# Shaping a minibinder for a NirD/YgiW/YdeI family protein

The target is a NirD/YgiW/YdeI family stress tolerance protein from Prosthecochloris.

Target sequence: MKKKIISSGIGIILLTWVVDVNAEYTGPVYTSSDISTVEVVKTMKDDVPVVLRGRVIGQLRDEHYLFHDSSGEIDIEIDRHVWLNVDDVDQDTFVTIYGEVEREKGSVSVEVYRIEVNASGKAGGSQ

Starting binder sequence: QEEEEEEEEREEAEEILEIFEELKEQRRRNKREGRRQIAIFMNRLDEHISPEEFFRAAAERYEERRRQ

Backbone model:
Amino acid sequence: MKKKIISSGIGIILLTWVVDVNAEYTGPVYTSSDISTVEVVKTMKDDVPVVLRGRVIGQLRDEHYLFHDSSGEIDIEIDRHVWLNVDDVDQDTFVTIYGEVEREKGSVSVEVYRIEVNASGKAGGSQ
Amino acid sequence: QEEEEEEEEREEAEEILEIFEELKEQRRRNKREGRRQIAIFMNRLDEHISPEEFFRAAAERYEERRRQ
Repeated sequence: MKKKIISSGIGIILLTWVVDVNAEYTGPVYTSSDISTVEVVKTMKDDVPVVLRGRVIGQLRDEHYLFHDSSGEIDIEIDRHVWLNVDDVDQDTFVTIYGEVEREKGSVSVEVYRIEVNASGKAGGSQ
Repeated sequence: QEEEEEEEEREEAEEILEIFEELKEQRRRNKREGRRQIAIFMNRLDEHISPEEFFRAAAERYEERRRQ
């Protein structure tokens, strides 16, 4: 019975998020605007929600890392709790980061809230 | 049918977005603790909504407020 699947008093409302992916599509597709590049992020206002894909190529200082994609490099801030739920990440690991633009005194960075490792991304050239 | 399910999904997403905005307000008052709480929230997010869909909704909400 569907009621037994509900795990904490949240109803079955979330089931509609996993609805049939083979349904007939009849509307526009807006997927390209969800992912930002480093270059574009540098032009965004403070507090803008952003998603980026690339690599964390080094640590600059405590909680600050250098993030790289095909468009450039940007300072990102990753709290310890963000790392606790992420498998091994090094400079060759392709990731998706979720966060917000942070602007302070003419500098721009991304405050990272979540990191996902892209297991199927072959950006490193591995087969 | 689909409209009813869509409204329920939207209501769930809006409730989650409101919690996120409250956590960001707490971050404004105490940045270190607020960042920690947001990270914890985001780690549990996919129990309710995918991170991709959440950030799309957040961006749409940001754009709506920016236009005002």

Every structure here is predicted, and every binding outcome is computed from those structures rather than measured.

## The hydrophobic patch and its charged neighbours

What do E9Q and F55R together do to complex formation? The binder's Glu9 has no steady contact, while its Phe55, on helix 3, rests on target Pro49, Val51, Tyr98 and Gly99. Complex formation is predicted to be strongly disfavoured, and the starting design remains the baseline. No reliable pose emerges. A charge on this hydrophobic patch is the likelier culprit, though the mutations are not separated.

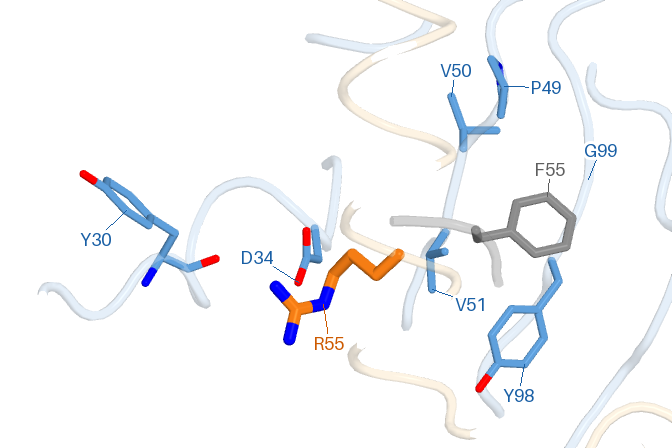
F55R near target Pro49, Val51 and Tyr98, with the old side chain gray, the new one orange and target residues blue. Each close-up shows one of several predicted models, with close polar atoms joined by dashes; the text follows the consensus of the predictions, so the two can differ.

Does R27H strengthen or weaken binding? On binder helix 1, Arg27 forms salt bridges with target Glu100 and Glu111 and a hydrogen bond to Tyr113. The mutation is predicted to weaken binding greatly, leaving the placement uncertain. Histidine is shorter and mostly neutral, so it probably cannot serve those acids.

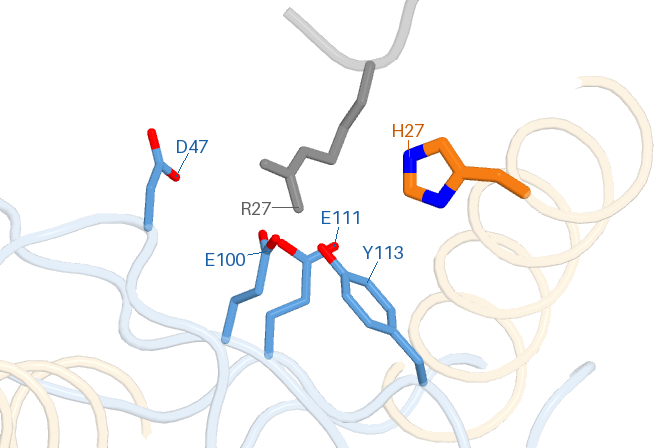
R27H beside target Glu100, Glu111 and Tyr113.

Does F55V, which replaces the binder's ring on the target's Pro49 patch, weaken the interaction? Yes, the predicted interaction is far weaker, with no dependable pose. Valine is hydrophobic too, which suggests that the patch also needs the reach and broad face of phenylalanine.

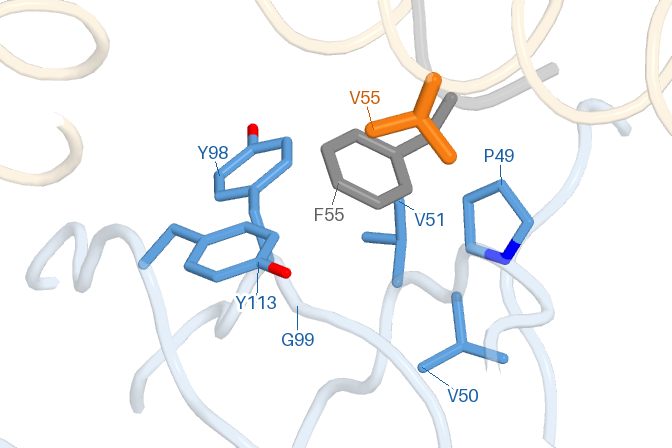
F55V with target Pro49, Val51, Tyr98 and Gly99.

Does E47N tend to improve or spoil binding? The binder's Glu47, on helix 2, makes no lasting contact with the target. The mutation is predicted to spoil binding badly, and the binder finds no convincing position. The contacts do not explain why.

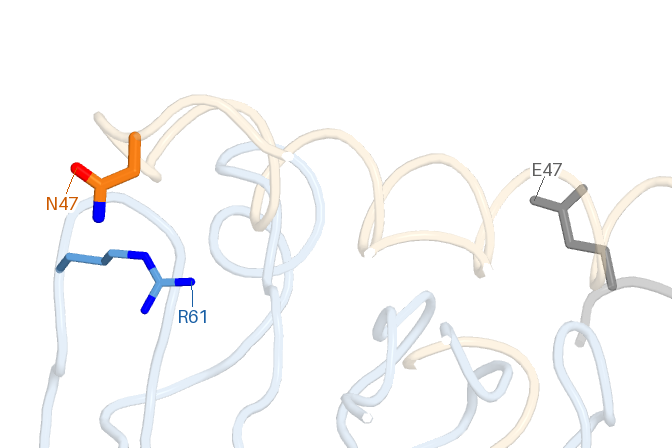
E47N with target Arg61.

## Helix 2 and the margins of the interface

How does D46V affect complex formation, given that binder Asp46 forms a salt bridge with target Arg114? The complex is predicted to be disfavoured. Val46 still leans on Arg114, but the pose shifts. Binder Lys31 gains a salt bridge to target Glu104, while binder Met42 loses its backbone hydrogen bond to Arg114. Nonpolar contact seems a poor substitute for the charge pair.

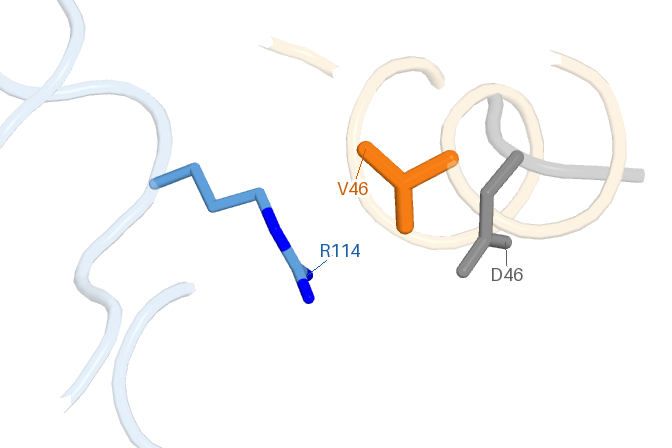
D46V next to target Arg114.

Do K31M and I38V strengthen or weaken binding? Binder Lys31 pairs with target Glu102, and binder Ile38 sits against target Tyr113. Together they are predicted to weaken it sharply, and no trustworthy pose results. Losing the charge, trimming the hydrophobic contact, or both could be responsible.

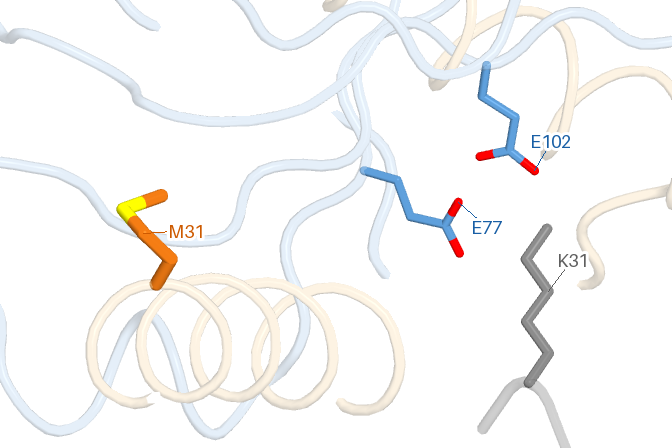
K31M near target Glu77 and Glu102.

Does H48Y weaken the interaction? The binder's His48, on helix 2, has no consistent partner on the target. No, the predicted interaction tightens, and this variant becomes the baseline. Tyr48 has no steady contact either. The binder shifts and its Arg27 stops packing against target Glu111, but nothing in the contacts accounts for the gain.

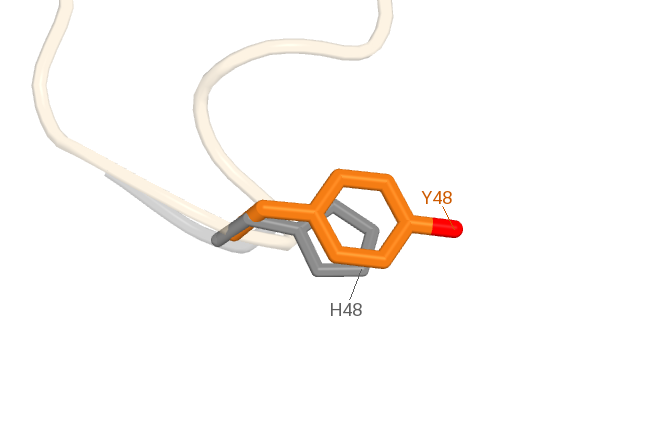
H48Y, with no target residue close enough to draw.

Do E3A and E63P tend to improve or spoil binding? Neither of these binder glutamates, on helices 1 and 3, touches the target steadily. The pair is predicted to spoil binding severely and is dropped. The new residues also stay clear of the target, yet the pose moves and binder Tyr62 loses a hydrogen bond to the backbone of target Asp46. Proline may disrupt helix 3 right beside Tyr62, although this step does not isolate it.

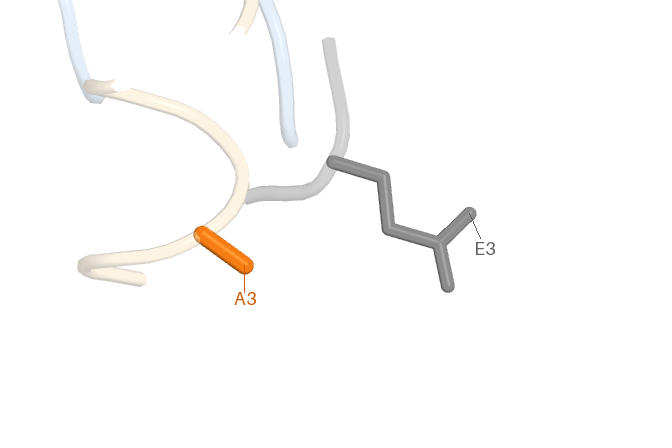
E3A, with no target residue within drawing range.

## Around target Tyr113 and Pro49

What do R35M and N43R mean for complex formation? In the baseline, binder Arg35 forms salt bridges with target Glu63, Glu77 and Asp79, and binder Asn43 lies against target Asn85. Complex formation is predicted to be favoured, so both join Tyr48 in the baseline.

Met35 nestles against target Asp79, Glu111 and Tyr113, while Arg43 touches Leu84 and donates a hydrogen bond to the backbone of His81. In the shifted pose, binder Lys31 pairs with target Glu77, and binder Arg27 engages Glu100 and packs against Tyr113. Other basic residues may thus tend the acids while methionine adds packing, but neither mutation can claim the gain alone.

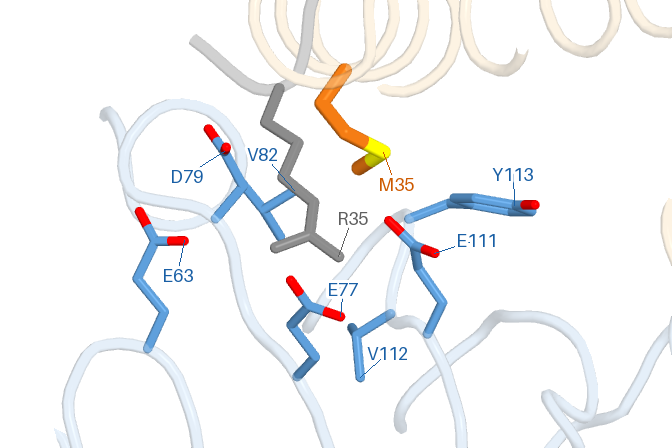
R35M among target Glu63, Glu77, Asp79, Glu111 and Tyr113.

Do K24R and R32I strengthen or weaken binding? Binder Lys24 pairs with target Glu100, and binder Arg32 now bridges to Glu63 and Asp79, close to the like-charged Arg80. The combination is predicted to weaken it. Arg24 keeps the salt bridge and reaches target Tyr113 and the Asp47 backbone, but Ile32 only grazes His81. The bridges lost at position 32 are a plausible cause, though the pose also moves.

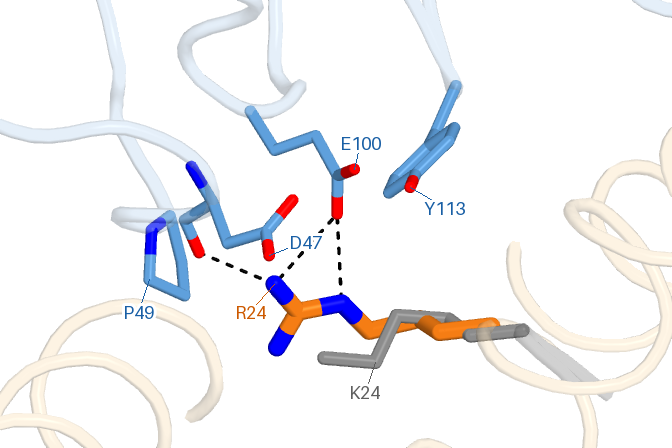
K24R with target Asp47, Glu100 and Tyr113.

Does M42A weaken the interaction? Binder Met42 lies across target Tyr113 and Arg114, with a backbone hydrogen bond to the latter. Yes, the predicted loss is large, and no reliable pose remains. Alanine probably leaves a gap where methionine fitted snugly.

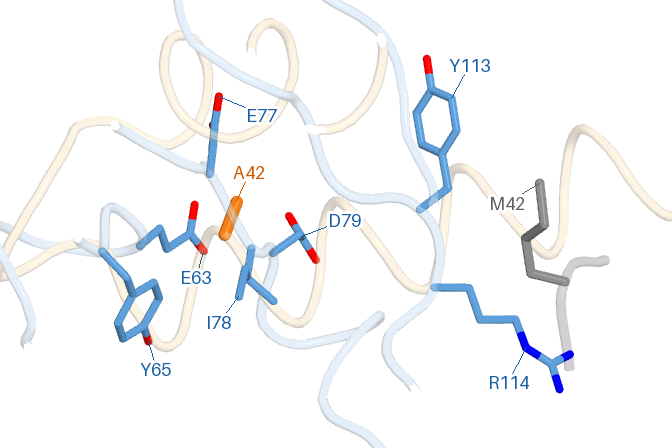
M42A near target Tyr113 and Arg114.

Do M42Y and F55W tend to improve or spoil binding? These replace the binder's methionine on target Tyr113 and Arg114 and its phenylalanine on the Pro49 patch. They are predicted to spoil it badly, with the binder's placement unresolved. Either bulkier ring might crowd its site, and this step cannot say which.

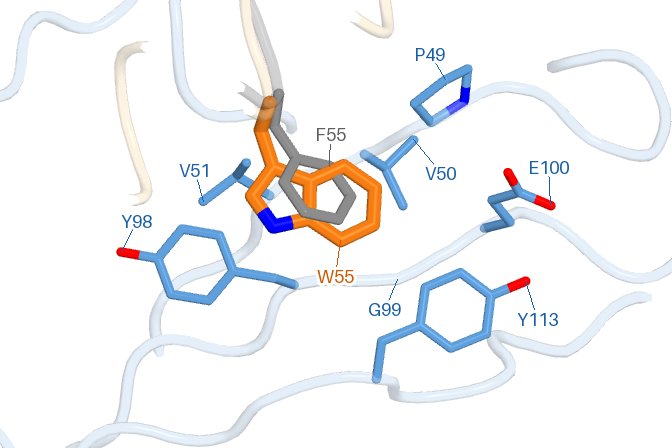
F55W with target Pro49, Val51, Tyr98 and Tyr113.

How do A58F and A59M affect complex formation? On binder helix 3, Ala58 sits against target Pro49, and Ala59 just brushes it. The complex is predicted to be disfavoured. Both new side chains contact Pro49, and Phe58 also reaches Glu100, but the pose shifts. Binder Arg27 loses its Glu100 bridge and Tyr113 packing, and binder Arg32 lets go of Glu63. The added bulk seems to displace more useful contacts.

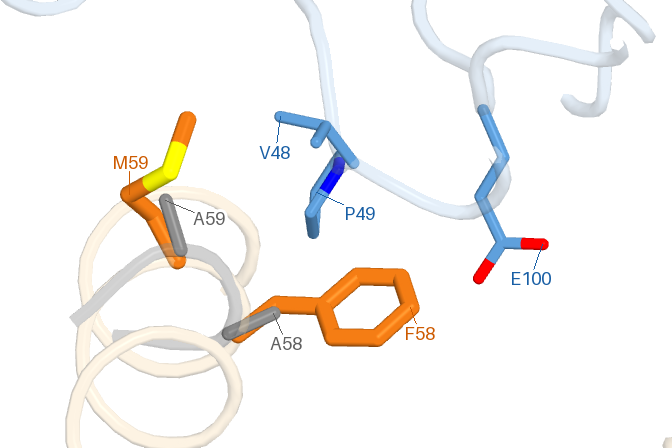
A58F and A59M beside target Val48, Pro49 and Glu100.

## The arginines of helix 2

Does R44A strengthen or weaken binding? The binder's Arg44 has no stable contact with the target. The mutation is predicted to weaken binding. Ala44 makes no steady contact either, and although the pose shifts, the contacts offer no explanation.

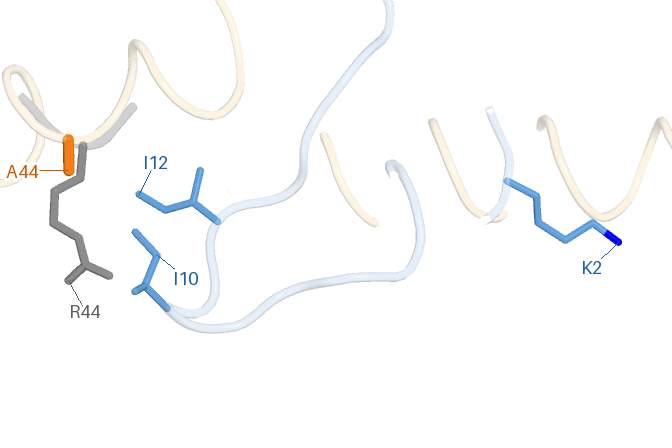
R44A with target Lys2, Ile10 and Ile12.

Does R32K, at the binder position that bridges to target Glu63 and Asp79, weaken the interaction? No, the predicted interaction is essentially unaffected, and the baseline keeps its arginine. Lys32 holds both bridges, though binder Arg27 loses its link to Glu100. The positive charge appears to matter more than which residue carries it.

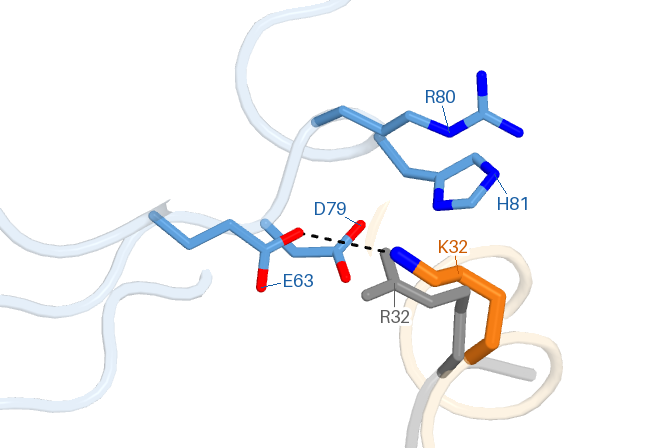
R32K with target Glu63, Asp79, Arg80 and His81.

Does R32E tend to improve or spoil binding? It reverses the charge of a binder residue that pairs with target Glu63 and Asp79 but also sits near Arg80. It is predicted to spoil binding greatly. Glu32 bridges to Arg80 and touches His81, but the original bridges disappear, and in the shifted pose binder Arg43 loses its hydrogen bond to the His81 backbone. The target's acids appear to count for more here than its arginine.

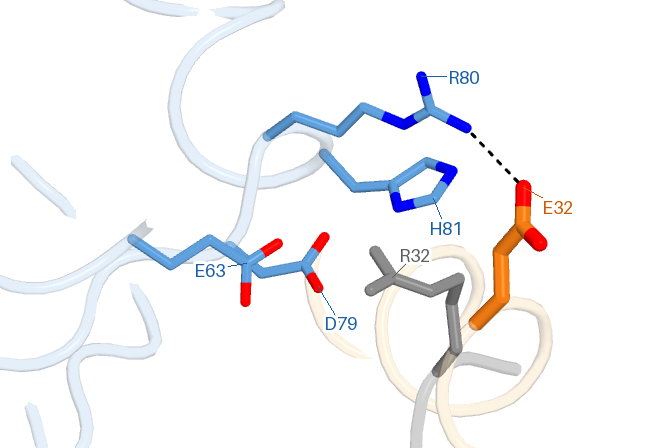
R32E with target Glu63, Asp79, Arg80 and His81.

What happens to complex formation when R32E comes with R44S? The binder gives up Arg32, the partner of target Glu63 and Asp79, and Arg44, which has no steady partner. The complex is predicted to be strongly disfavoured. Glu32 only skims target His81, Ser44 finds no lasting contact, and binder Ala39 slips off target Val82. The charge reversal could be explanation enough, given its effect alone.

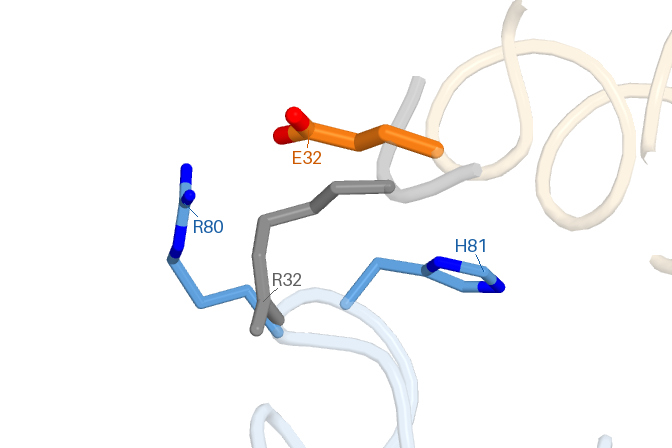
R32E, in the variant that also carries R44S, near target Arg80 and His81.

Does R36F strengthen or weaken binding? Binder Arg36 lies along target His81. The mutation is predicted to weaken binding. Phe36 still contacts His81, but binder Arg43 loses its hydrogen bond to that residue's backbone. A rigid ring may fit less well than a flexible, charged chain.

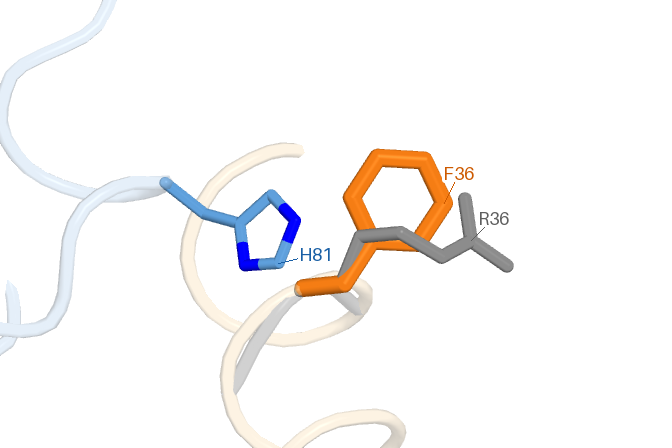
R36F against target His81.

## Helix 1 and target Glu111

Does R27K weaken the interaction? In the baseline, binder Arg27 bridges to target Glu100 and Glu111, and both packs against and hydrogen bonds to Tyr113. No, the predicted interaction tightens, and the mutation is kept. Lys27 packs against Glu111, retaining that bridge and the Tyr113 hydrogen bond, while binder Lys24 still serves Glu100. Unlike histidine, lysine remains long and positive, and its slimmer tip may fit better than arginine's.

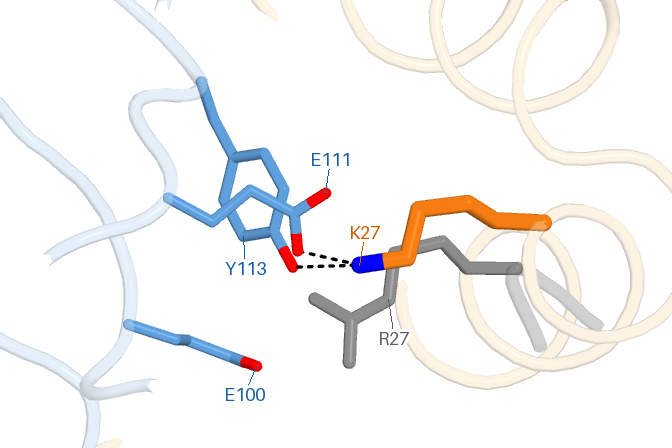
R27K with target Glu100, Glu111 and Tyr113.

## What this target wants

The best design carries R27K, R35M, N43R and H48Y. It is predicted to bind far better than the start, with a confidently modelled interface.

Its sequence: QEEEEEEEEREEAEEILEIFEELKEQKRRNKREGMRQIAIFMRRLDEYISPEEFFRAAAERYEERRRQ

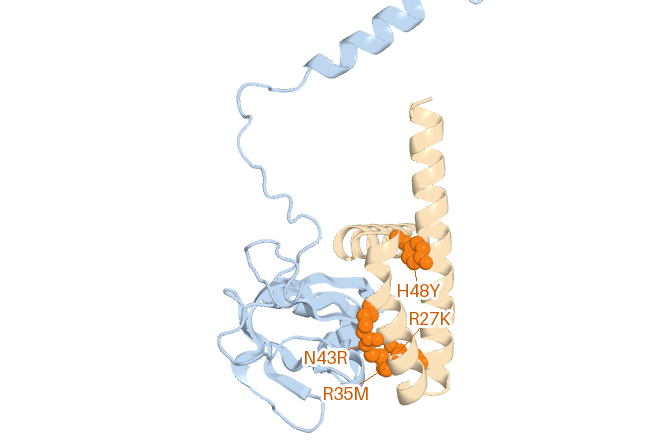
The whole final complex, with the target pale blue, the binder pale orange and side chains that differ from the start as orange spheres.

The predictions favour well-fitted hydrophobic side chains at two sites. Binder Phe55 covers target Pro49, Val51, Tyr98 and Gly99, flanked by Pro51, Ala58 and Tyr62. Binder Met42 lies on target Tyr113 and Arg114, with Phe20, Met35 and Ile38 also gathered around Tyr113. Shrinking either Phe55 or Met42 is very costly in the models, and so is enlarging both at once.

Around these sites, the predictions favour long, positive side chains facing the target's acids: binder Lys24 at Glu100, Lys27 at Glu111, Lys31 at Glu77 and Glu111, and arginine or lysine at position 32 for Glu63 and Asp79. Binder Asp46 supplies the opposite charge for target Arg114. Near target His81, they favour binder Arg36, and Arg43 in combination with Met35.

They argue against histidine at binder position 27, an acid at 32, valine at 46, added bulk at 58 and 59 together, and probably proline within helix 3. Positions without steady contacts also need care: the models prefer Arg44, Glu47 and Tyr48 in the binder, for reasons the interface does not reveal.